Engineer: A tyrosine on a helix, beside an exposed strand, marks the site on our target, the protein-export chaperone SecB from Flavobacteriaceae.

The target sequence is: MALSQFQFLGYKILKSIIELDETISENSGLEIGFKTSGTVNKNDLTFDLNLSVIIKNSENTLNIEINSLGNFKFEPVDDIDDISNFFYLNASAILFPYIRAYIGTLTNLSGLKAINLPTLNLTNLAEDLKKNTIILN

The starting minibinder, of 83 residues, is: GRLRIEIEPEEDGDEETLSLRITASSKEQINRILRNLFGENFNVDEDSEFFQEIAEDILLDFLEILAEEQGIPSASVEIEFVN

A model of the two together, with the target as the first chain:
Amino acid sequence: MALSQFQFLGYKILKSIIELDETISENSGLEIGFKTSGTVNKNDLTFDLNLSVIIKNSENTLNIEINSLGNFKFEPVDDIDDISNFFYLNASAILFPYIRAYIGTLTNLSGLKAINLPTLNLTNLAEDLKKNTIILN
Amino acid sequence: GRLRIEIEPEEDGDEETLSLRITASSKEQINRILRNLFGENFNVDEDSEFFQEIAEDILLDFLEILAEEQGIPSASVEIEFVN
């Protein structure tokens, strides 16, 4: 096995923006996008996971942007150049519930009705995260 | 009218502050936010000359809880009305 243990050190919301126009017509349809990227530091055995969420409606009268950062420490691995997809899957699975809760808080602040996030395919997010992860010495 | 809400940590020297900035077109937009946070019967008198100060103080209480959850030691709220 390439990886066995994570320690989640915490998360931080780096920036949140909500923009809303009073001319909103209801039921415009929401588009929800997720982007992930990461940095593995081989010397510190740390992983930083950046998760960005963008929510827009089809009329462009609602825009929500959230940047978040999850910090992890992991156990030494045998092959740091071929980190398992389970590494990325586990990190994403730990961070996402915090971001889902934050989005609920943020939408309450904005006066919007609750936005229900879809069930995410964490396998697809983990694959994208692996592709967008930089490994530093 | 437009409504913009921005939340982000800011640093001033060694101290981190969670900033909430709201750009609003009307006091009604602010009262809708407050009702969502604190209940449907919540309302700040829009004719009060102290409307903004009261709304900012109430929102600060909310924001301080959020800052504490993220390990940020202080919070600030600013409301700007436009047009």

Analyst: Every structure and binding effect here is predicted, and none is measured. Each design is compared with the parent, the best binder so far. At the start, the binder's first strand pairs with the target's strand, while its helices meet target Y102, T105 and L109.

Engineer: Binder P9, on that first strand, touches target L14, and loop residue N43 has no lasting contact. Would P9V+N43S hurt the binder's grip?

Analyst: No, it is predicted to improve it, and this becomes the parent. V9 still touches L14 and adds a backbone hydrogen bond to it, while S43 stays uninvolved. Valine has the amide hydrogen that proline lacks, which probably extends the strand pairing, though neither replacement is tested alone.

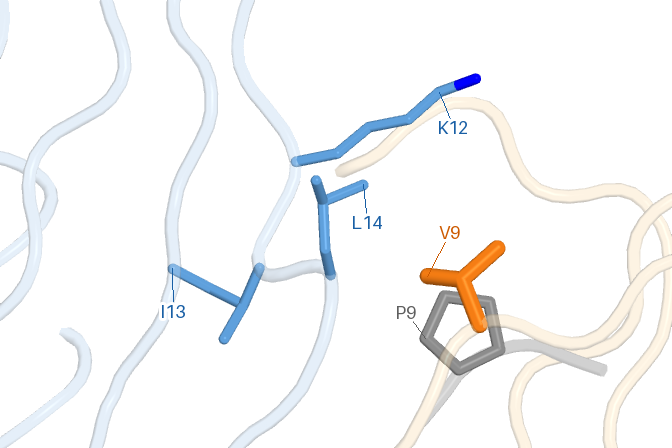
P9V beside target K12, I13 and L14, with the old side chain gray, the new one orange and target residues blue. Throughout, dashed lines are the polar contacts of just the one model drawn; some don't hold up in repeat predictions, and the text doesn't count them.

Engineer: Binder V9 now bonds to target L14, and F62, on the second helix, rests against target T105 and L109. What happens with V9P+F62A?

Analyst: Predicted binding gets weaker. Proline gives up the backbone bond, and alanine reaches neither helix residue. Either loss could be responsible.

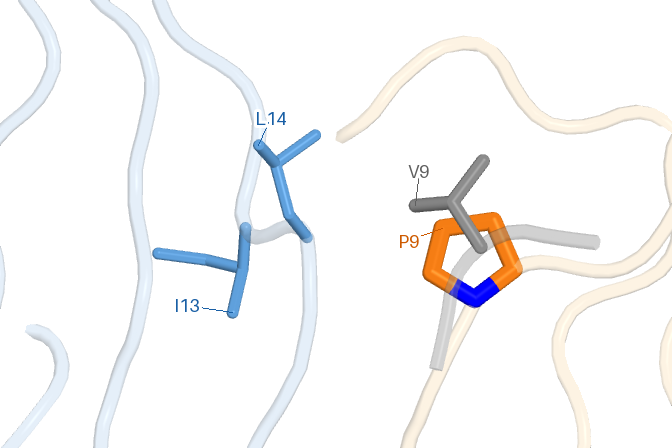
V9P beside target I13 and L14.

Engineer: Binder N36, on the first helix, hydrogen-bonds with target N108. Which way does N36Q move binding?

Analyst: Sharply downward, in the prediction. Q36 lies against target G111 instead. Its extra methylene probably carries the amide past the spot where it can bond to the target backbone.

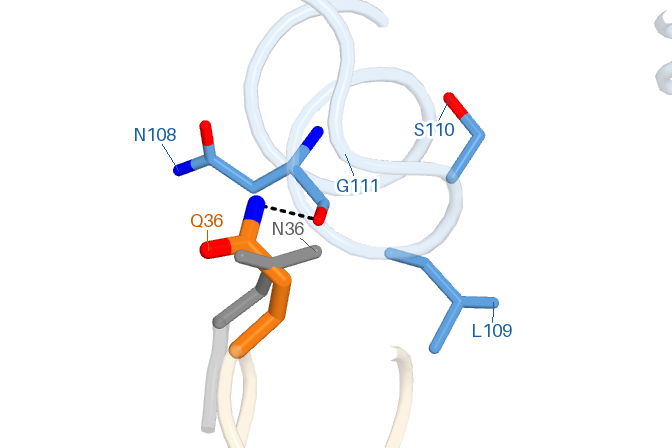
N36Q beside target N108, L109, S110 and G111.

Engineer: Binder R2, on the first strand, contacts target D21, and E69, on the second helix, grazes target Y11. Is binding preserved with R2V+E69L?

Analyst: No, it is predicted to fall steeply. V2 only brushes target L20 and D21, L69 has no stable partner, and binder I5, E6 and N36 lose contacts. Removing a positive charge near acidic D21 may matter, but the replacements can't be separated.

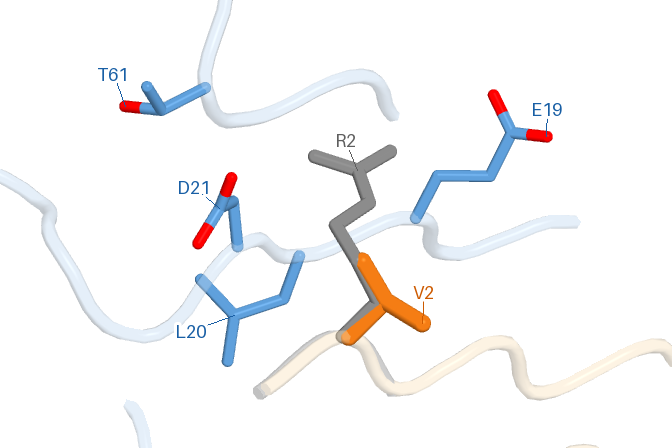
R2V beside target E19, L20, D21 and T61.

Engineer: G1, at the binder's tip, shares a backbone hydrogen bond with target E22. Would G1K hurt the grip?

Analyst: No, modelled binding holds steady, and the parent stays. K1 keeps the bond and leans on E22, while binder Q29 stops leaning on it, so the exchange may be even.

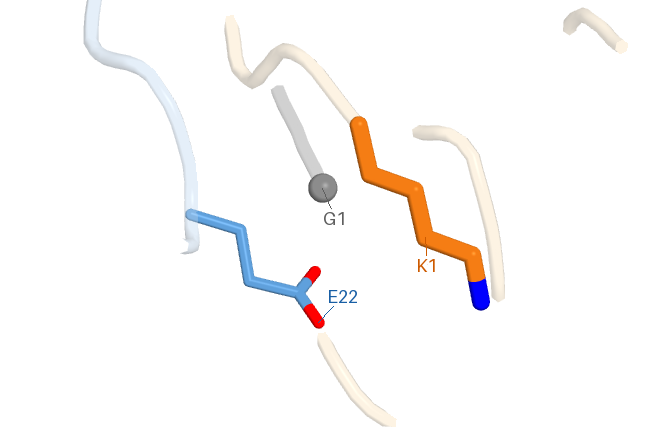
G1K beside target E22.

Engineer: Binder R2 touches target D21, and I33, on the first helix, sits against target L109. What happens if we go with R2Y+I33Y?

Analyst: Computed binding gets much weaker. Y2 hydrogen-bonds to target E19, but Y33 leaves L109 and merely skims target L106. Binder I5 also loses target L109 and S110. A bulky ring may disrupt this hydrophobic cluster, though losing R2 could contribute.

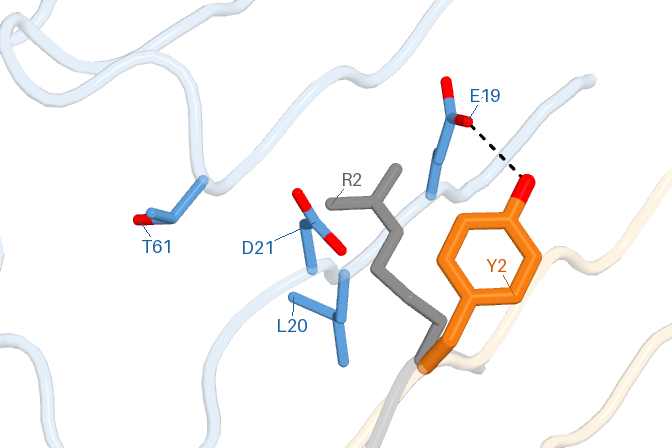
R2Y beside target E19, L20, D21 and T61.

Engineer: Binder L66, on the second helix, lies against target Y102. In which direction does L66Y take binding?

Analyst: Downward: predicted binding deteriorates. Y66 makes only glancing contact with target I13 and Y102, and binder F62 comes away from target T105 and L109. The larger ring probably unsettles the fit between the helices.

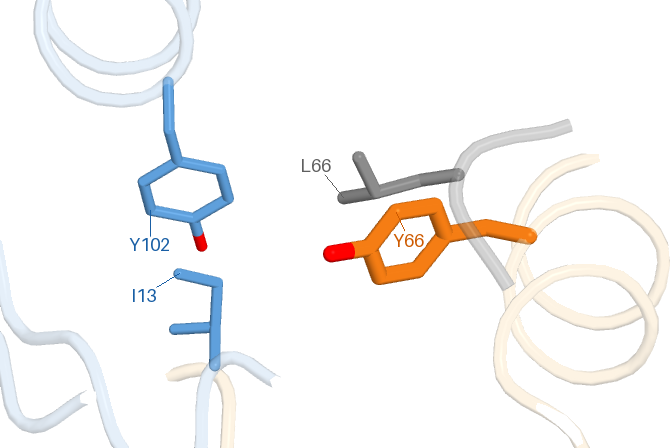
L66Y beside target I13 and Y102.

Engineer: Binder E16, on the second strand, forms a salt bridge with target K12, and F62 covers target T105 and L109. Does binding survive E16D+F62L?

Analyst: It is greatly reduced in the prediction. Neither new residue keeps a lasting contact, and binder I5 loses target I18 and L109. Both replacements keep their chemical character but seem to lack the reach, and their shares of the loss are unknown.

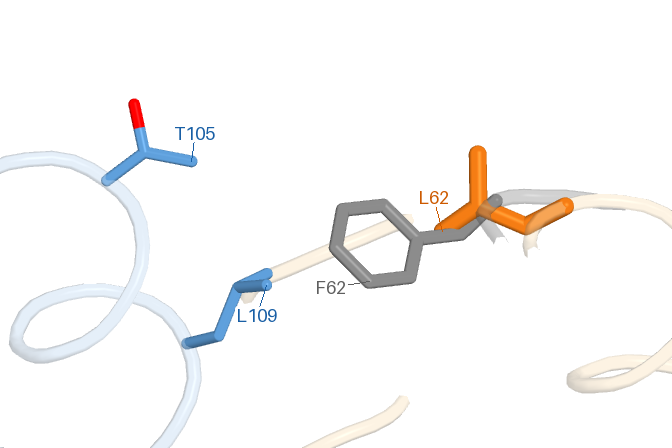
F62L beside target T105 and L109.

Engineer: The binder's own L20, on the second strand, has no regular contact with the target. Would L20M hurt its grip?

Analyst: No, it is expected to improve it, and this design becomes the parent. M20 just reaches target L109. Binder G1 gains a hydrogen bond to target E22, while I5 loses target S110. Flexible methionine may fill space near L109, though so faint a contact hardly explains the gain.

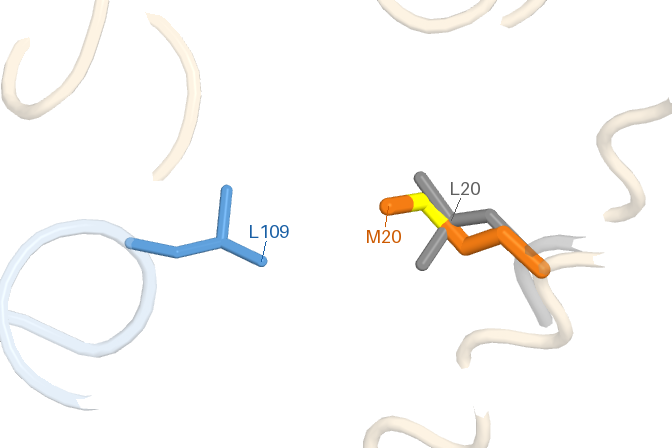
Binder L20M beside target L109.

Engineer: Binder E28, on the first helix, also lacks a steady partner. What happens with E28R?

Analyst: Predicted binding is roughly unchanged, so the replacement isn't kept. R28 forms a salt bridge with target E22, but binder Q29 loses its hydrogen bond there. One polar contact apparently substitutes for another.

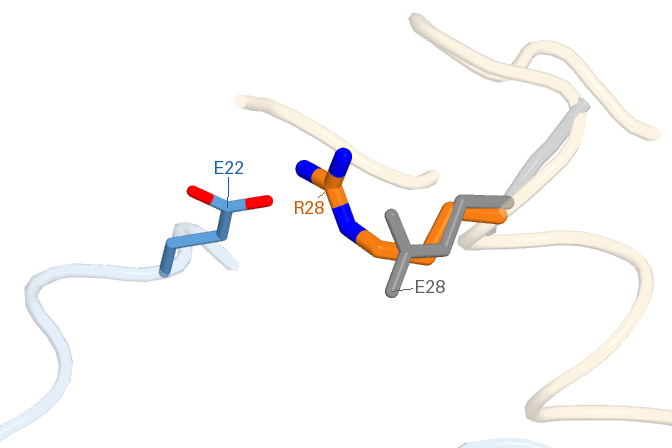
E28R beside target E22.

Engineer: Binder E6, on the first strand, touches target I17 and makes a salt bridge with target K15. I65, on the second helix, has no stable contact. Which way does E6Q+I65A shift binding?

Analyst: Neither way, as modelled. Q6 keeps I17 but loses K15, and A65 remains uninvolved. The salt bridge seems dispensable, unless the other replacement compensates.

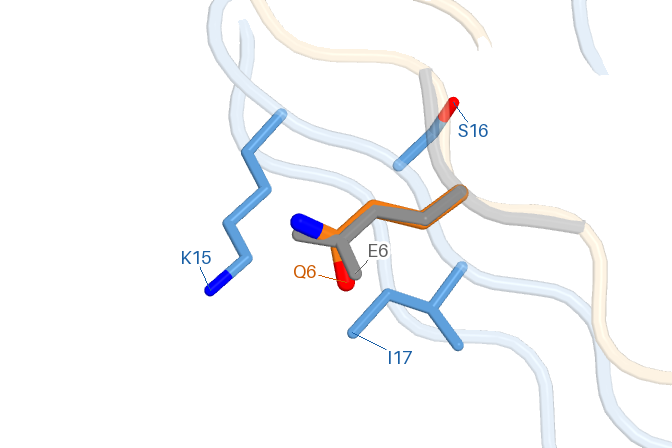
E6Q beside target K15, S16 and I17.

Engineer: The parent still has E6 against target K15 and I17. Is binding preserved with E6Q alone?

Analyst: Yes, it is essentially preserved in the prediction. Again only the I17 contact remains, so no compensation is needed. Water competes for surface charges, which may be why this bridge is worth little.

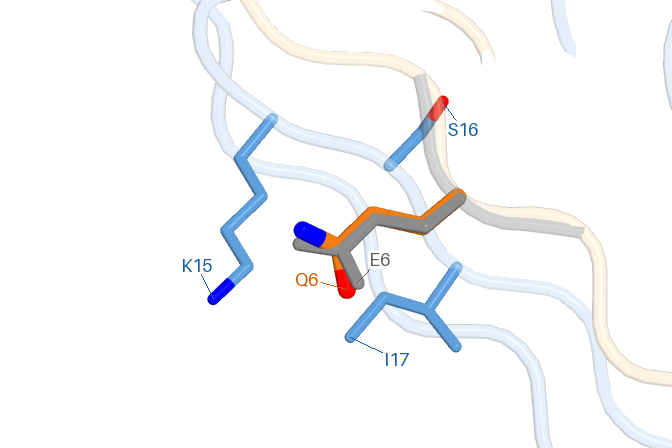
E6Q alone, beside target K15, S16 and I17.

Engineer: Binder L37, on the first helix, presses against target L109. Would L37V weaken the grip?

Analyst: No, binding is expected to hold steady. The shorter valine only grazes L109, suggesting that close contact from this position is optional. The parent keeps L37.

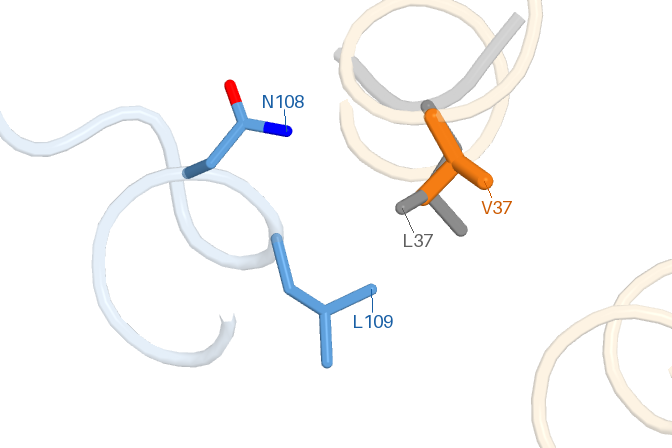
L37V beside target N108 and L109.

Engineer: Binder E6 meets target K15 and I17, while R21, on the second strand, has no consistent partner. What happens with E6Q+R21K?

Analyst: Nothing much, by the prediction. Q6 again holds only I17, and K21 keeps the positive charge without engaging the target, which probably explains why it is tolerated.

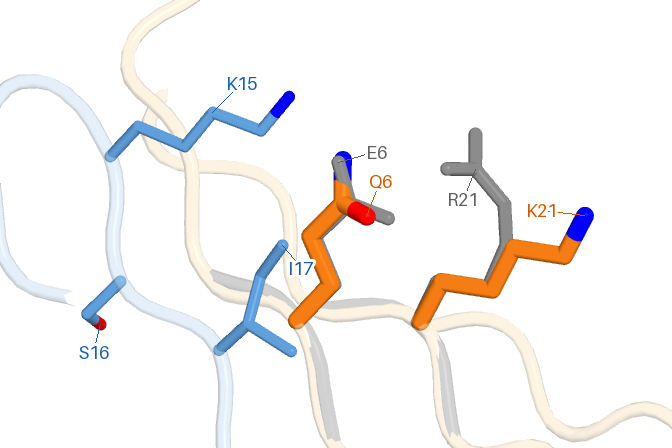
E6Q+R21K, shown with target K15, S16 and I17.

Engineer: Binder Q52, on the second helix, makes no lasting target contact. Does Q52E move binding up or down?

Analyst: There is no computed change in either direction. E52 finds no partner either, so the added charge is probably too distant to matter.

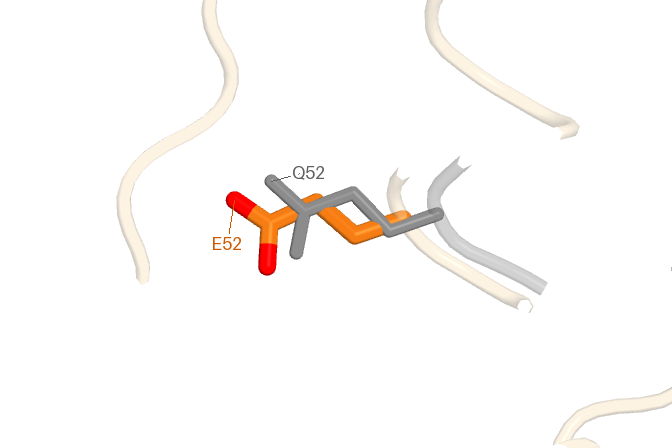
Q52E, with no target residue near enough to be drawn.

Engineer: Binder E6 contacts target K15 and I17, and L66 contacts target Y102. Is binding preserved with E6Q+L66M?

Analyst: Yes, predicted binding is about the same, and the parent stays. Q6 retains only I17, and M66 still lies against Y102. A flexible, nonaromatic side chain can apparently do leucine's job.

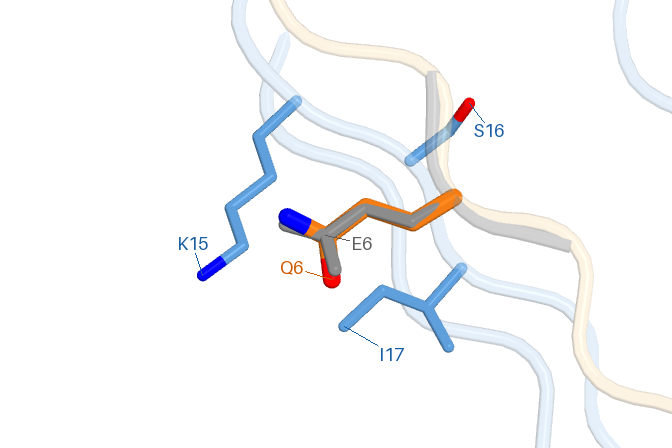
E6Q beside target K15, S16 and I17.

Engineer: Binder L3, on the first strand, rests on target L20 and pairs with its backbone. Would L3Y hurt the grip?

Analyst: Yes, it is predicted to weaken binding severely. Yet Y3 keeps both interactions, touches target E22 and hydrogen-bonds to the backbone of target S110. The contacts don't explain the loss, though the ring may cause crowding.

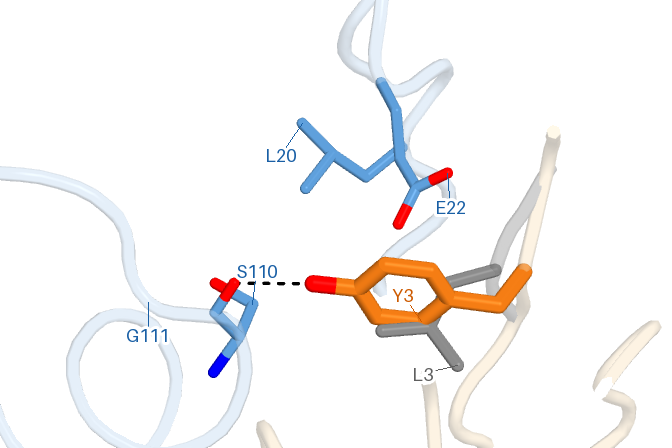
L3Y beside target L20, E22, S110 and G111.

Engineer: Binder L66 still sits against target Y102. What happens if we go with L66F?

Analyst: Modelled binding gets weaker. F66 shifts to target T105, which binder F62 loses, and binder Q70 no longer rests on target Y11 and I13. With tyrosine also unfavorable and methionine tolerated, the likely trouble is the rigid, bulky ring.

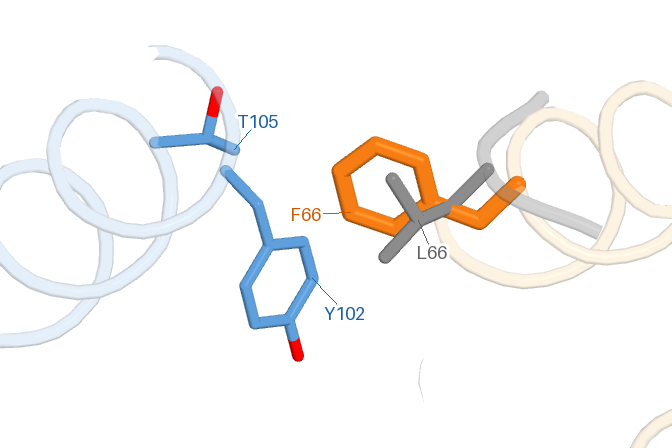
L66F beside target Y102 and T105.

Engineer: Which design comes out best overall?

Analyst: The one carrying P9V+N43S+L20M. It is predicted to bind far better than the start, with a confidently modelled interface.

Its sequence is: GRLRIEIEVEEDGDEETLSMRITASSKEQINRILRNLFGENFSVDEDSEFFQEIAEDILLDFLEILAEEQGIPSASVEIEFVN

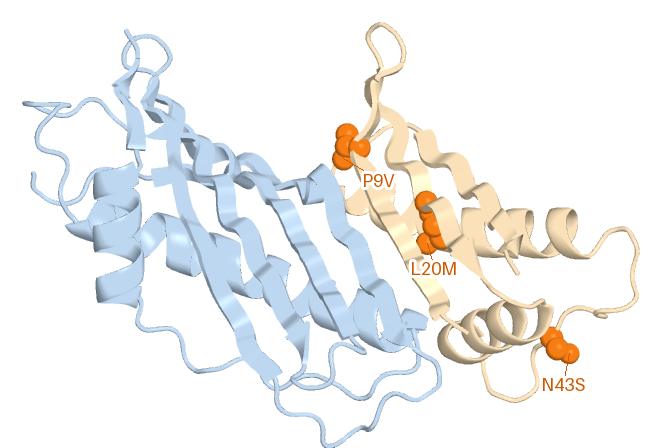
The whole final complex, with the target pale blue, the binder pale orange and side chains that differ from the start as orange spheres.

Engineer: So what does this target want from a binder?

Analyst: The predictions favor a strand whose backbone pairs with the target's, through binder L3, I5, I7 and V9 opposite target L20, I18, S16 and L14. Position 9 appears to want a hydrogen-bond donor in its backbone, which argues against proline.

They also favor a hydrophobic cluster around target L109, made of binder I5, I33, L37 and F62, with methionine at 20 and valine tolerated at 37. Binder position 66 suits leucine or methionine against target Y102, and position 36 suits the short amide of asparagine. The salt bridge to target K15 looks optional, and adding positive charge near target E22 brings no predicted gain.

They disfavor tyrosine at binder position 3, tyrosine or phenylalanine at 66, and glutamine at 36. Keeping binder R2, E16, I33, F62 and E69 is prudent, although the evidence for each comes only from paired replacements.